The surface this binder covers is part helix and part sheet. A helix offers small hydrophobic side chains between a glutamate and a lysine, and the strands beside it add a largely nonpolar patch. It belongs to our target, a DUF3303 domain-containing protein from Methanosarcinaceae.

Here is the target's sequence: MLFMDIITWEPKDNDEVTRRYSEWSWPDSVEVISEWTDLSTCRYVAVVDIKDSESYAIAALPWKDICHIETFPVMETPKLMAMMSEYV

And here is the starting design, a minibinder of 93 residues: MSKKKRKKFKKLLRKLLLKVFALLVKYDNPAFAEYDDGSFVYARKEPGTDDVEVLIIDPEGKLHVLDVPLKDVLKKKSRKKAVEKVVEKVMSS

A model of the two together, with the target as the first chain:
Amino acid sequence: MLFMDIITWEPKDNDEVTRRYSEWSWPDSVEVISEWTDLSTCRYVAVVDIKDSESYAIAALPWKDICHIETFPVMETPKLMAMMSEYV
Amino acid sequence: MSKKKRKKFKKLLRKLLLKVFALLVKYDNPAFAEYDDGSFVYARKEPGTDDVEVLIIDPEGKLHVLDVPLKDVLKKKSRKKAVEKVVEKVMSS
Repeated sequence: MLFMDIITWEPKDNDEVTRRYSEWSWPDSVEVISEWTDLSTCRYVAVVDIKDSESYAIAALPWKDICHIETFPVMETPKLMAMMSEYV
Repeated sequence: MSKKKRKKFKKLLRKLLLKVFALLVKYDNPAFAEYDDGSFVYARKEPGTDDVEVLIIDPEGKLHVLDVPLKDVLKKKSRKKAVEKVVEKVMSS
């Protein structure tokens, strides 16, 4: 299931966030489709394909002390439109 | 939806909502469960409120958006009642 992750942190924490991510590995249940770092502020944006809700929730725990994490489901717009066209 | 598909979906929706609410509370993190290709249940705590936002795409691709009081999902005994209210709203729309 595809999700968009928007992750932010305080400027004072930038070096620690960068250090942790350099040592971080996504769990096998998560495929990173695309990931982007905002060059103007302390923000990371990704689209990920998550196979297992529990393993993803466990993977988020190490970041909750230092990051704000916003996660929401997404779908390719053509796919959503195709699904809706059968019932519109 | 056929009467048979409707009964199957109703049973499954209860099971998925109970699972999703339990995961949301256990990990304090958005939670989800998929039912067939393209159907899902998703829940998160709404920022700045005492509510849980619930998103459901049913087998016909219809999106349902509901709010549930967080207090109703925190405890196992009240959670079952909250699930039945969500199921009733989904099946009646």

Every structure and every statement about binding that follows comes from prediction, and none from measurement.

At the start, the binder's first helix meets target Glu54 through Leu23, Lys26 and Tyr27. A loop then passes target Ala57 and Lys64, and the binder's strands lay Phe32, Phe40 and Tyr42 on the nonpolar patch. Each variant is made from the best design so far, which I call the template, and is compared with it.

The combination of N29D, F32L and R44H probably impairs binding, and by a large predicted margin. In the template, Phe32 on the first strand sits against target Met1, Phe3, Ile50 and Ser53. The binder's Asn29 touches target Ala57 and Lys64, while its Arg44 only grazes Glu70. The variant cannot be placed on the target with confidence. Leucine may fill the ring's space poorly, but all three substitutions are suspects.

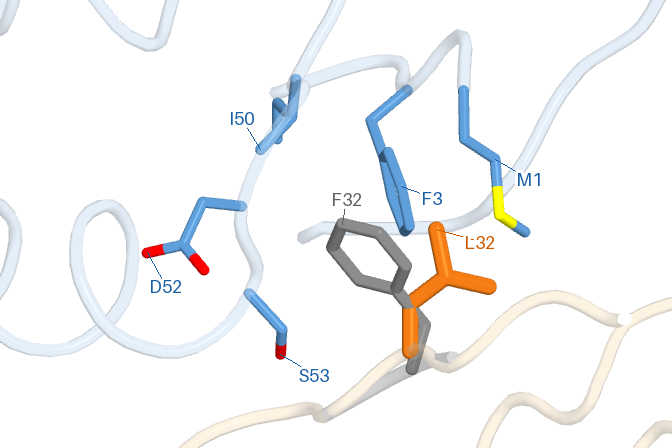
F32L is laid onto the template's pose near target Met1, Phe3 and Ile50, with the old side chain gray, the new one orange and target residues blue. These views use one predicted model apiece and draw its polar contacts as dashes; the text goes by what most predictions agree on, which may be fewer bonds.

Under N29M and A31G, predicted affinity holds about steady, and we keep the template. In the binder's loop, Met29 retains the contact with target Lys64 but loses Ala57. Gly31 brushes target Ser53, much as the alanine does. A flexible hydrophobic side chain seems to find nothing extra here.

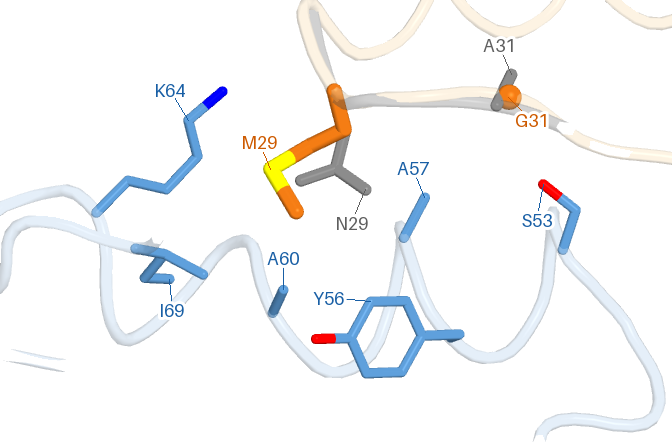
N29M and A31G are shown with target Ser53, Ala57 and Lys64.

Next we evaluate G38D with G61N. This binder is predicted to bind more strongly than the template. Gly38, in a loop, has no stable partner, whereas Asp38 forms a salt bridge with target Lys79. On the fourth strand, Asn61 rests against target Met83, which the glycine hardly reaches. Either new side chain could be helping by extending the interface, and both go into the template.

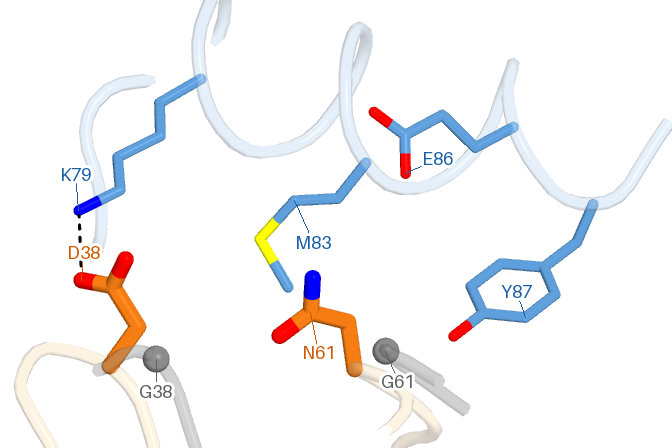
G38D and G61N are shown with target Lys79, Met83 and Tyr87.

Binding is then evaluated for F32L with E60M, a pair that hurts it badly in the prediction. The binder's loop residue Glu60 has no regular contact to lose, while Phe32 has its hydrophobic cluster around target Phe3. No reliable complex emerges. Suspicion falls on the leucine, which is smaller than phenylalanine and lacks its flat face, though it does not come alone.

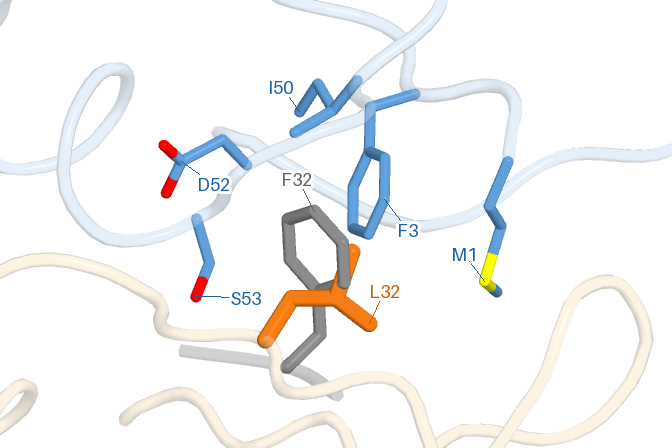
F32L is shown among target Met1, Phe3, Ile50 and Ser53.

Y27F with Y42M probably impairs binding, and the computed drop is large. The binder's Tyr27 hydrogen-bonds to target Glu54 and lies along Ala57, Ile58 and Leu61. Its Tyr42, on the second strand, covers target Phe3 and Pro73 and hydrogen-bonds to the backbone of Thr71. The substitutions remove both hydroxyls and one ring, and the binder's placement becomes uncertain. This pair cannot tell us which loss matters more.

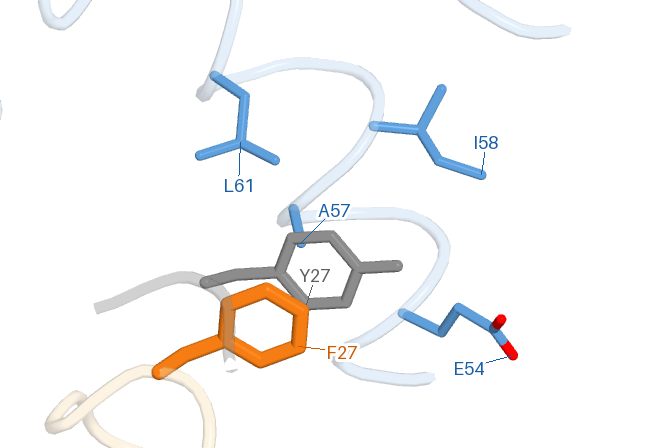
Y27F is shown beside target Glu54, Ala57, Ile58 and Leu61.

Under F32L and N61R, modelled affinity goes down sharply, with no convincing way for the chains to meet. The binder gives up the Phe32 ring, and a long, charged arginine replaces the asparagine against target Met83. F32L has now fared badly with three different sets of companions, which makes it the simplest shared explanation.

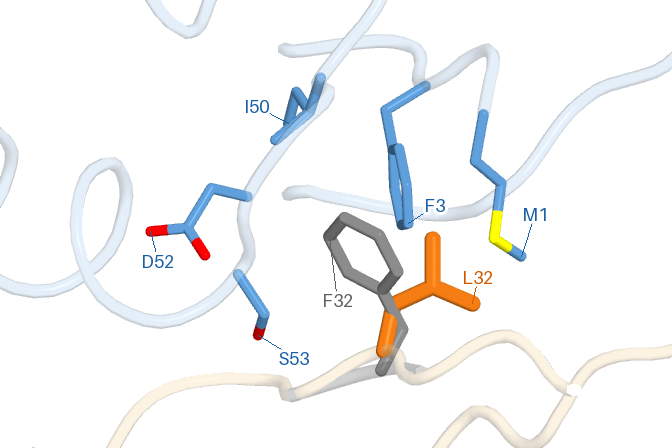
F32L is overlaid on the template's pose near target Met1, Phe3 and Ile50.

Now take F32V with R44Y. This binder is expected to bind far more weakly than the template, and its position on the target is unresolved. Arg44, on the binder's second strand, only skims target Glu70, so little direct contact is at stake there. Valine suits a strand, but it is shorter even than leucine, and plausibly cannot span target Met1, Phe3 and Ile50.

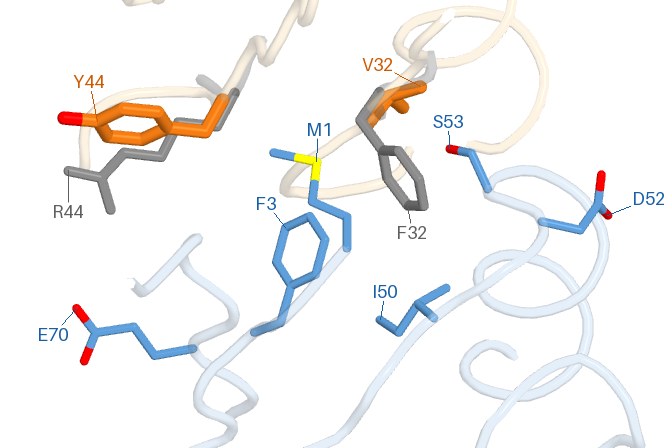
F32V and R44Y are laid onto the template's pose with target Phe3, Ile50 and Glu70.

When binding is computed for K26E with N29K, the pair hurts it severely. In the template, Lys26 forms a salt bridge with target Glu54, and Asn29 touches target Ala57. The variant yields no trustworthy arrangement, but charge offers a possible reason. The binder's Glu26 would face another acid, and its Lys29 would bring a positive charge near target Lys64.

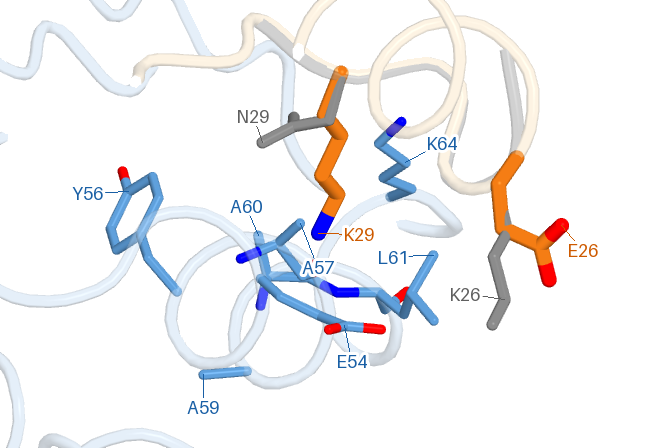
K26E and N29K are overlaid on the template's pose with target Glu54, Ala57 and Lys64.

Together, Y27E, Y42H and L55M probably impair binding, with a steep predicted loss. Glutamate at binder position 27 removes the ring from the target helix and would put an acid beside target Glu54. Histidine at 42 is shorter than tyrosine and may miss the backbone of target Thr71. The binder's Leu55, on the third strand, has only a glancing contact with target Pro73. With no dependable complex to inspect, these explanations remain inferences.

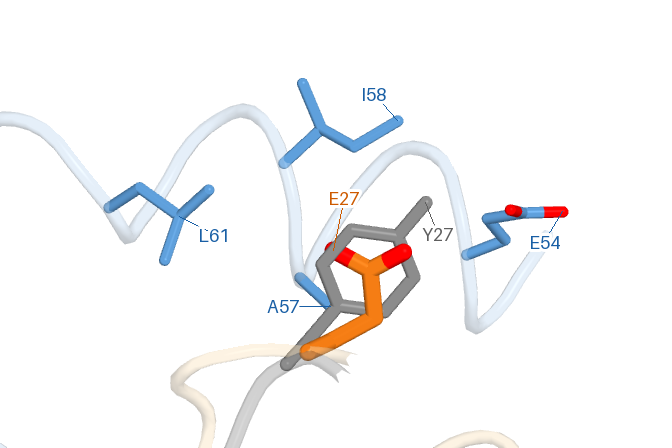
Y27E is laid onto the template's pose beside target Glu54, Ala57 and Ile58.

Under A31Y, E34K and N61F, expected affinity falls a long way, and the binder finds no clear seat. Its small Ala31, just within reach of target Ser53, becomes a bulky ring, as does its Asn61 against Met83. Its Glu34, which touches target Met1 and hydrogen-bonds to that residue's backbone, reverses charge. Crowding or the lost hydrogen bond could be responsible.

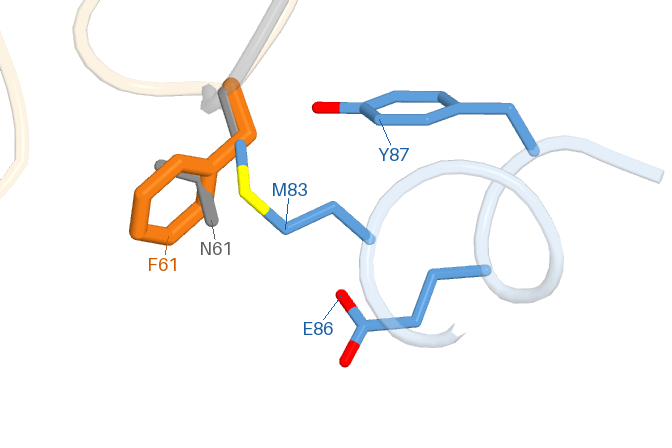
N61F is overlaid on the template's pose near target Met83, Glu86 and Tyr87.

We turn to N29F with V65L. This binder is predicted to bind more strongly than the template. Where Asn29 touches only target Ala57, Phe29 reaches Tyr56, Ala57, Ala60 and Lys64 on the target helix, and Ile69 and Thr71 on the neighbouring strand. The binder's Pro30 also gains target Thr71, and its Phe32 gains Asp52. Leu65, like the valine it replaces, makes no lasting contact. The likely source of the gain is therefore the ring filling a hydrophobic space between helix and sheet. Both substitutions are carried forward.

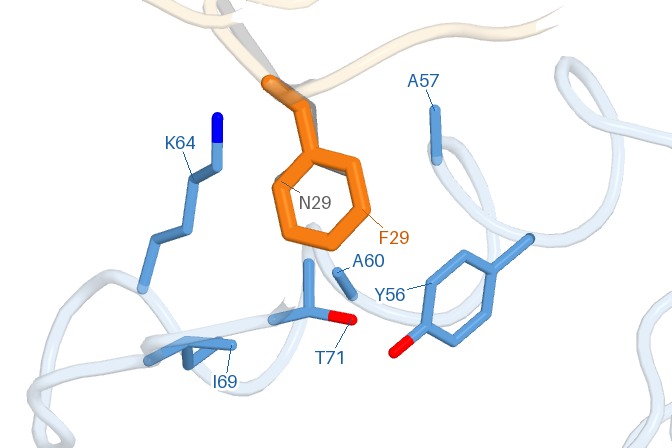
N29F is shown among target Tyr56, Ala57, Ala60, Lys64, Ile69 and Thr71.

Binding is next modelled for Y27H with E34F, which hurt it greatly. Histidine at binder position 27 offers less hydrophobic surface to target Ala57 and Ile58, and may not reach Glu54. Phenylalanine at 34 puts a rigid ring where the glutamate lies against target Met1. The variant has no well-defined position on the target, and either change might account for that.

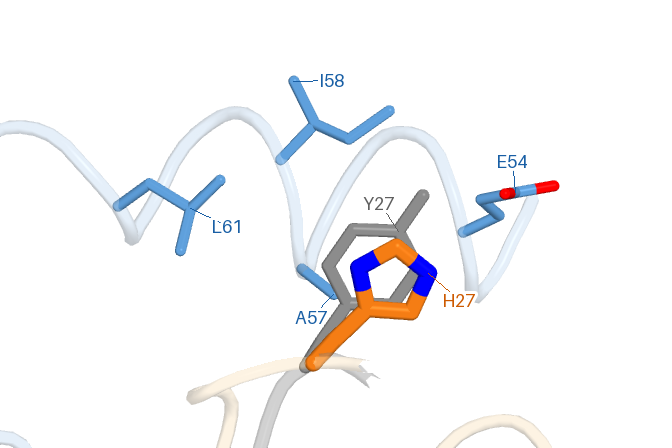
Y27H is laid onto the template's pose beside target Glu54, Ala57 and Ile58.

F32V with E34F probably impairs binding too, and the predicted loss is again large. Both positions lie on the binder's first strand and both contact target Met1, so the pair alters the same patch twice. No credible docking remains. Even with Phe29 in place, the interface apparently cannot absorb this change.

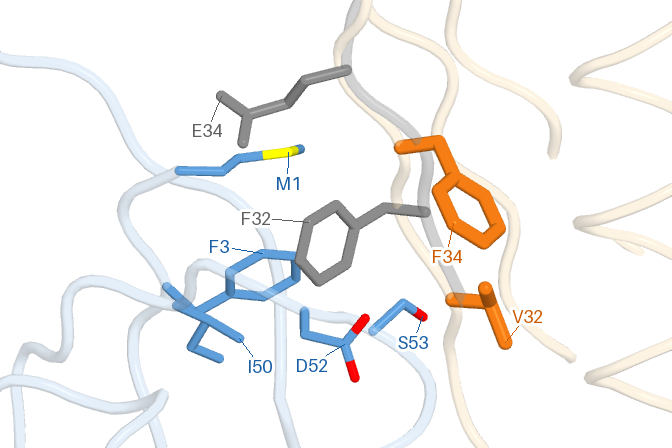
F32V and E34F are overlaid on the template's pose with target Met1, Phe3 and Ile50.

Under L23F and P30G, computed affinity drops heavily, leaving the binding geometry in doubt. In the template, Leu23 leans on target Glu54 and Pro30 on target Thr71. A ring at 23 may crowd the helix contact, while trading rigid proline for flexible glycine may loosen the loop that presents Phe29.

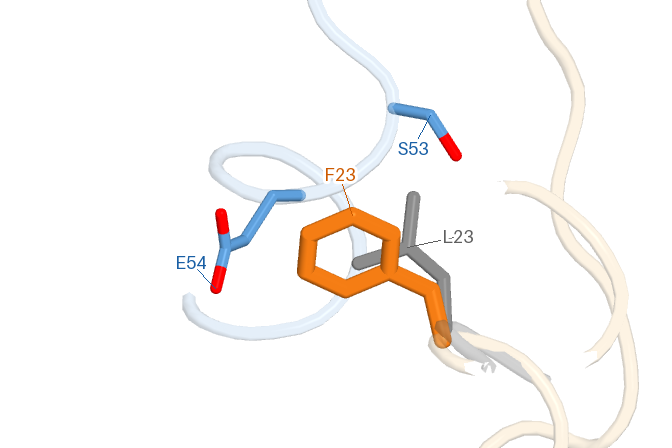
L23F is laid onto the template's pose near target Ser53 and Glu54.

Now we evaluate Y27F with D58S. This binder is predicted to bind about as strongly as the template, which stays. Phe27 loses the hydrogen bond to target Glu54, but lies against Glu54, Ala57, Ile58 and Leu61 and keeps the backbone hydrogen bond to Lys64. Binder position 58 has no steady partner either way. So the hydroxyl looks dispensable here. That points toward Y42M in the earlier pairing with Y27F, although that template lacks Phe29.

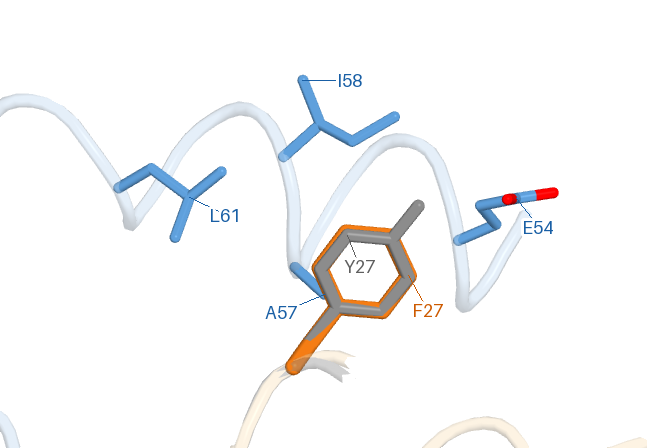
Y27F is shown with target Glu54, Ala57, Ile58 and Leu61.

Binding is evaluated for L23S with K26M, and the pair is predicted to hurt it badly. The binder's Ser23 no longer rests on target Glu54 and merely brushes Ser53. Its uncharged Met26 loses the salt bridge and finds nothing in return. This suggests that the hold around target Glu54 matters, though we cannot separate packing from charge.

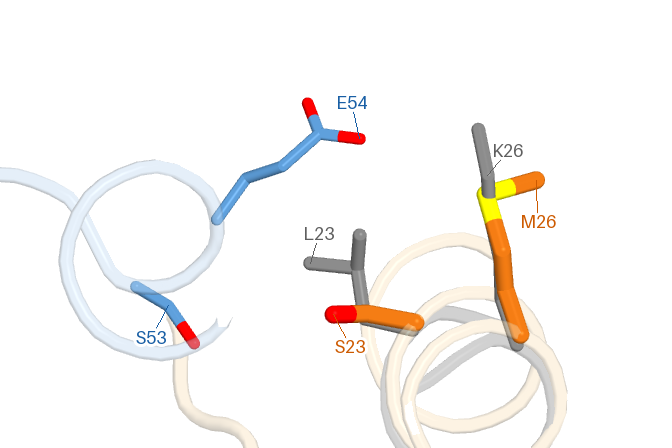
L23S and K26M are shown with target Ser53 and Glu54.

The set L16M, A22G and E53M probably improves binding, according to the prediction, and becomes the template. The first two substitutions lie in the binder's first helix and the other on its third strand, and none makes a persistent target contact before or after. Elsewhere, the binder's Tyr42 picks up target Phe72. A small shift in the fold is possible, but the contacts do not really explain the gain.

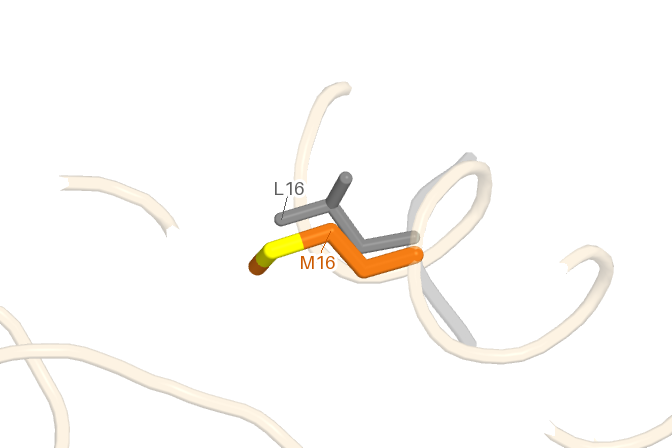
L16M is shown with no target residue close enough to draw.

Under K19E and P47R, predicted affinity holds roughly steady, so neither is kept. Arg47, in a binder loop, makes a new salt bridge with target Glu70, while position 19 stays out of the interface. The binder's Phe40 gains target Phe3, but its Phe32 loses Met1 and its Asp38 loses the bridge to Lys79. The gains and losses may simply cancel.

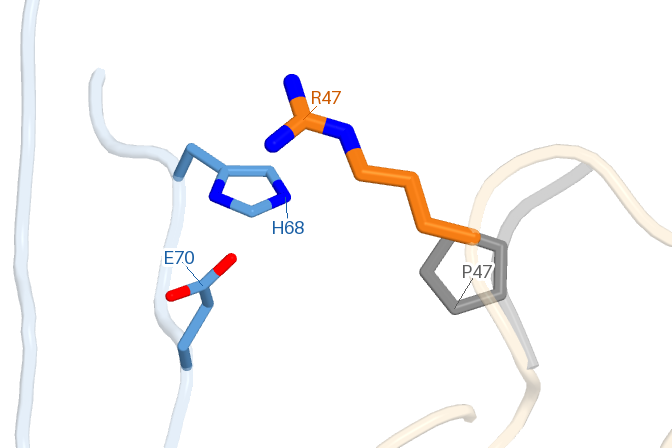
P47R is shown near target His68 and Glu70.

Consider D38G with P47R. This binder is expected to bind about as strongly as the template, which again stays. Gly38 gives up the salt bridge to target Lys79, and this time Arg47 finds no stable partner. The binder's Glu34 gains a hydrogen bond to the backbone of target Met1, its Phe40 gains Phe3, and its Phe32 loses Met1. Neither outlying salt bridge seems essential, which cautions us against crediting the earlier gain to Asp38 alone.

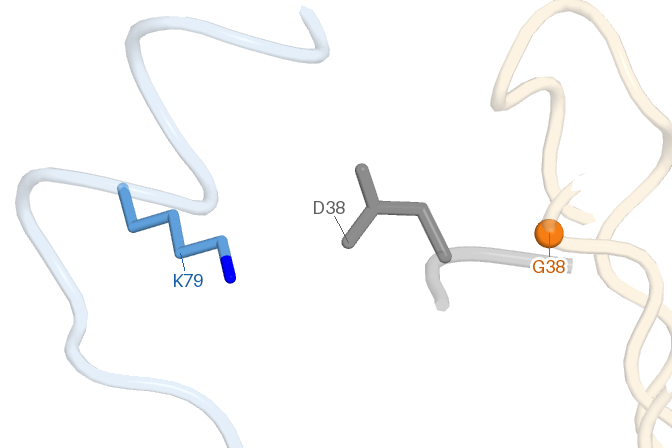
D38G is shown beside target Lys79.

The best design, then, carries L16M, A22G, N29F, G38D, E53M, G61N and V65L. It is predicted to bind far better than the starting design, and its interface is modelled with confidence.

Here is its sequence: MSKKKRKKFKKLLRKMLLKVFGLLVKYDFPAFAEYDDDSFVYARKEPGTDDVMVLIIDPENKLHLLDVPLKDVLKKKSRKKAVEKVVEKVMSS

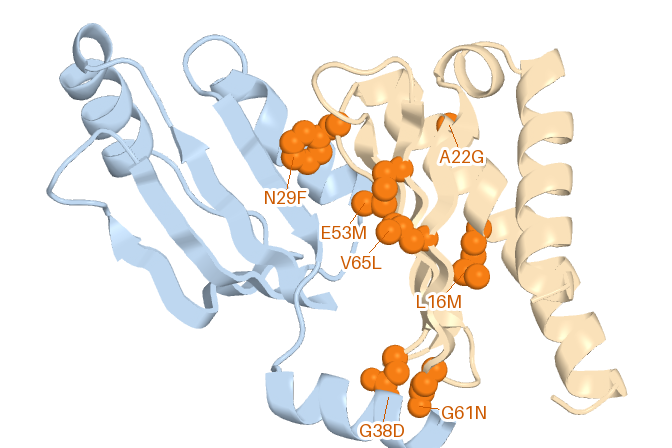
The whole final complex shows the target in pale blue and the binder in pale orange, with side chains that differ from the start as orange spheres.

So what does this target want from a binder? The predictions favor aromatic side chains across its helix and sheet: Phe32 against target Met1, Phe3 and Ile50, Phe29 between target Tyr56, Ala60 and Ile69, and tyrosine or phenylalanine at 27 along target Ala57 and Ile58. They favor keeping the binder's Tyr42, which covers target Phe3 and Pro73 and hydrogen-bonds to the backbone of Thr71. Around that core, they support the binder's Leu23 and positively charged Lys26 at target Glu54, its Pro30 at Thr71, its Glu34 at Met1 and its Asn61 at Met83. Salt bridges to target Lys79 and Glu70 look optional.

The predictions disfavor smaller aliphatic side chains at binder position 32, acids facing target Glu54, and variants that replace the six-membered rings at 27 or 42. Because the substitutions always come in groups, each of these preferences is an inference, and the most often repeated evidence is for keeping Phe32.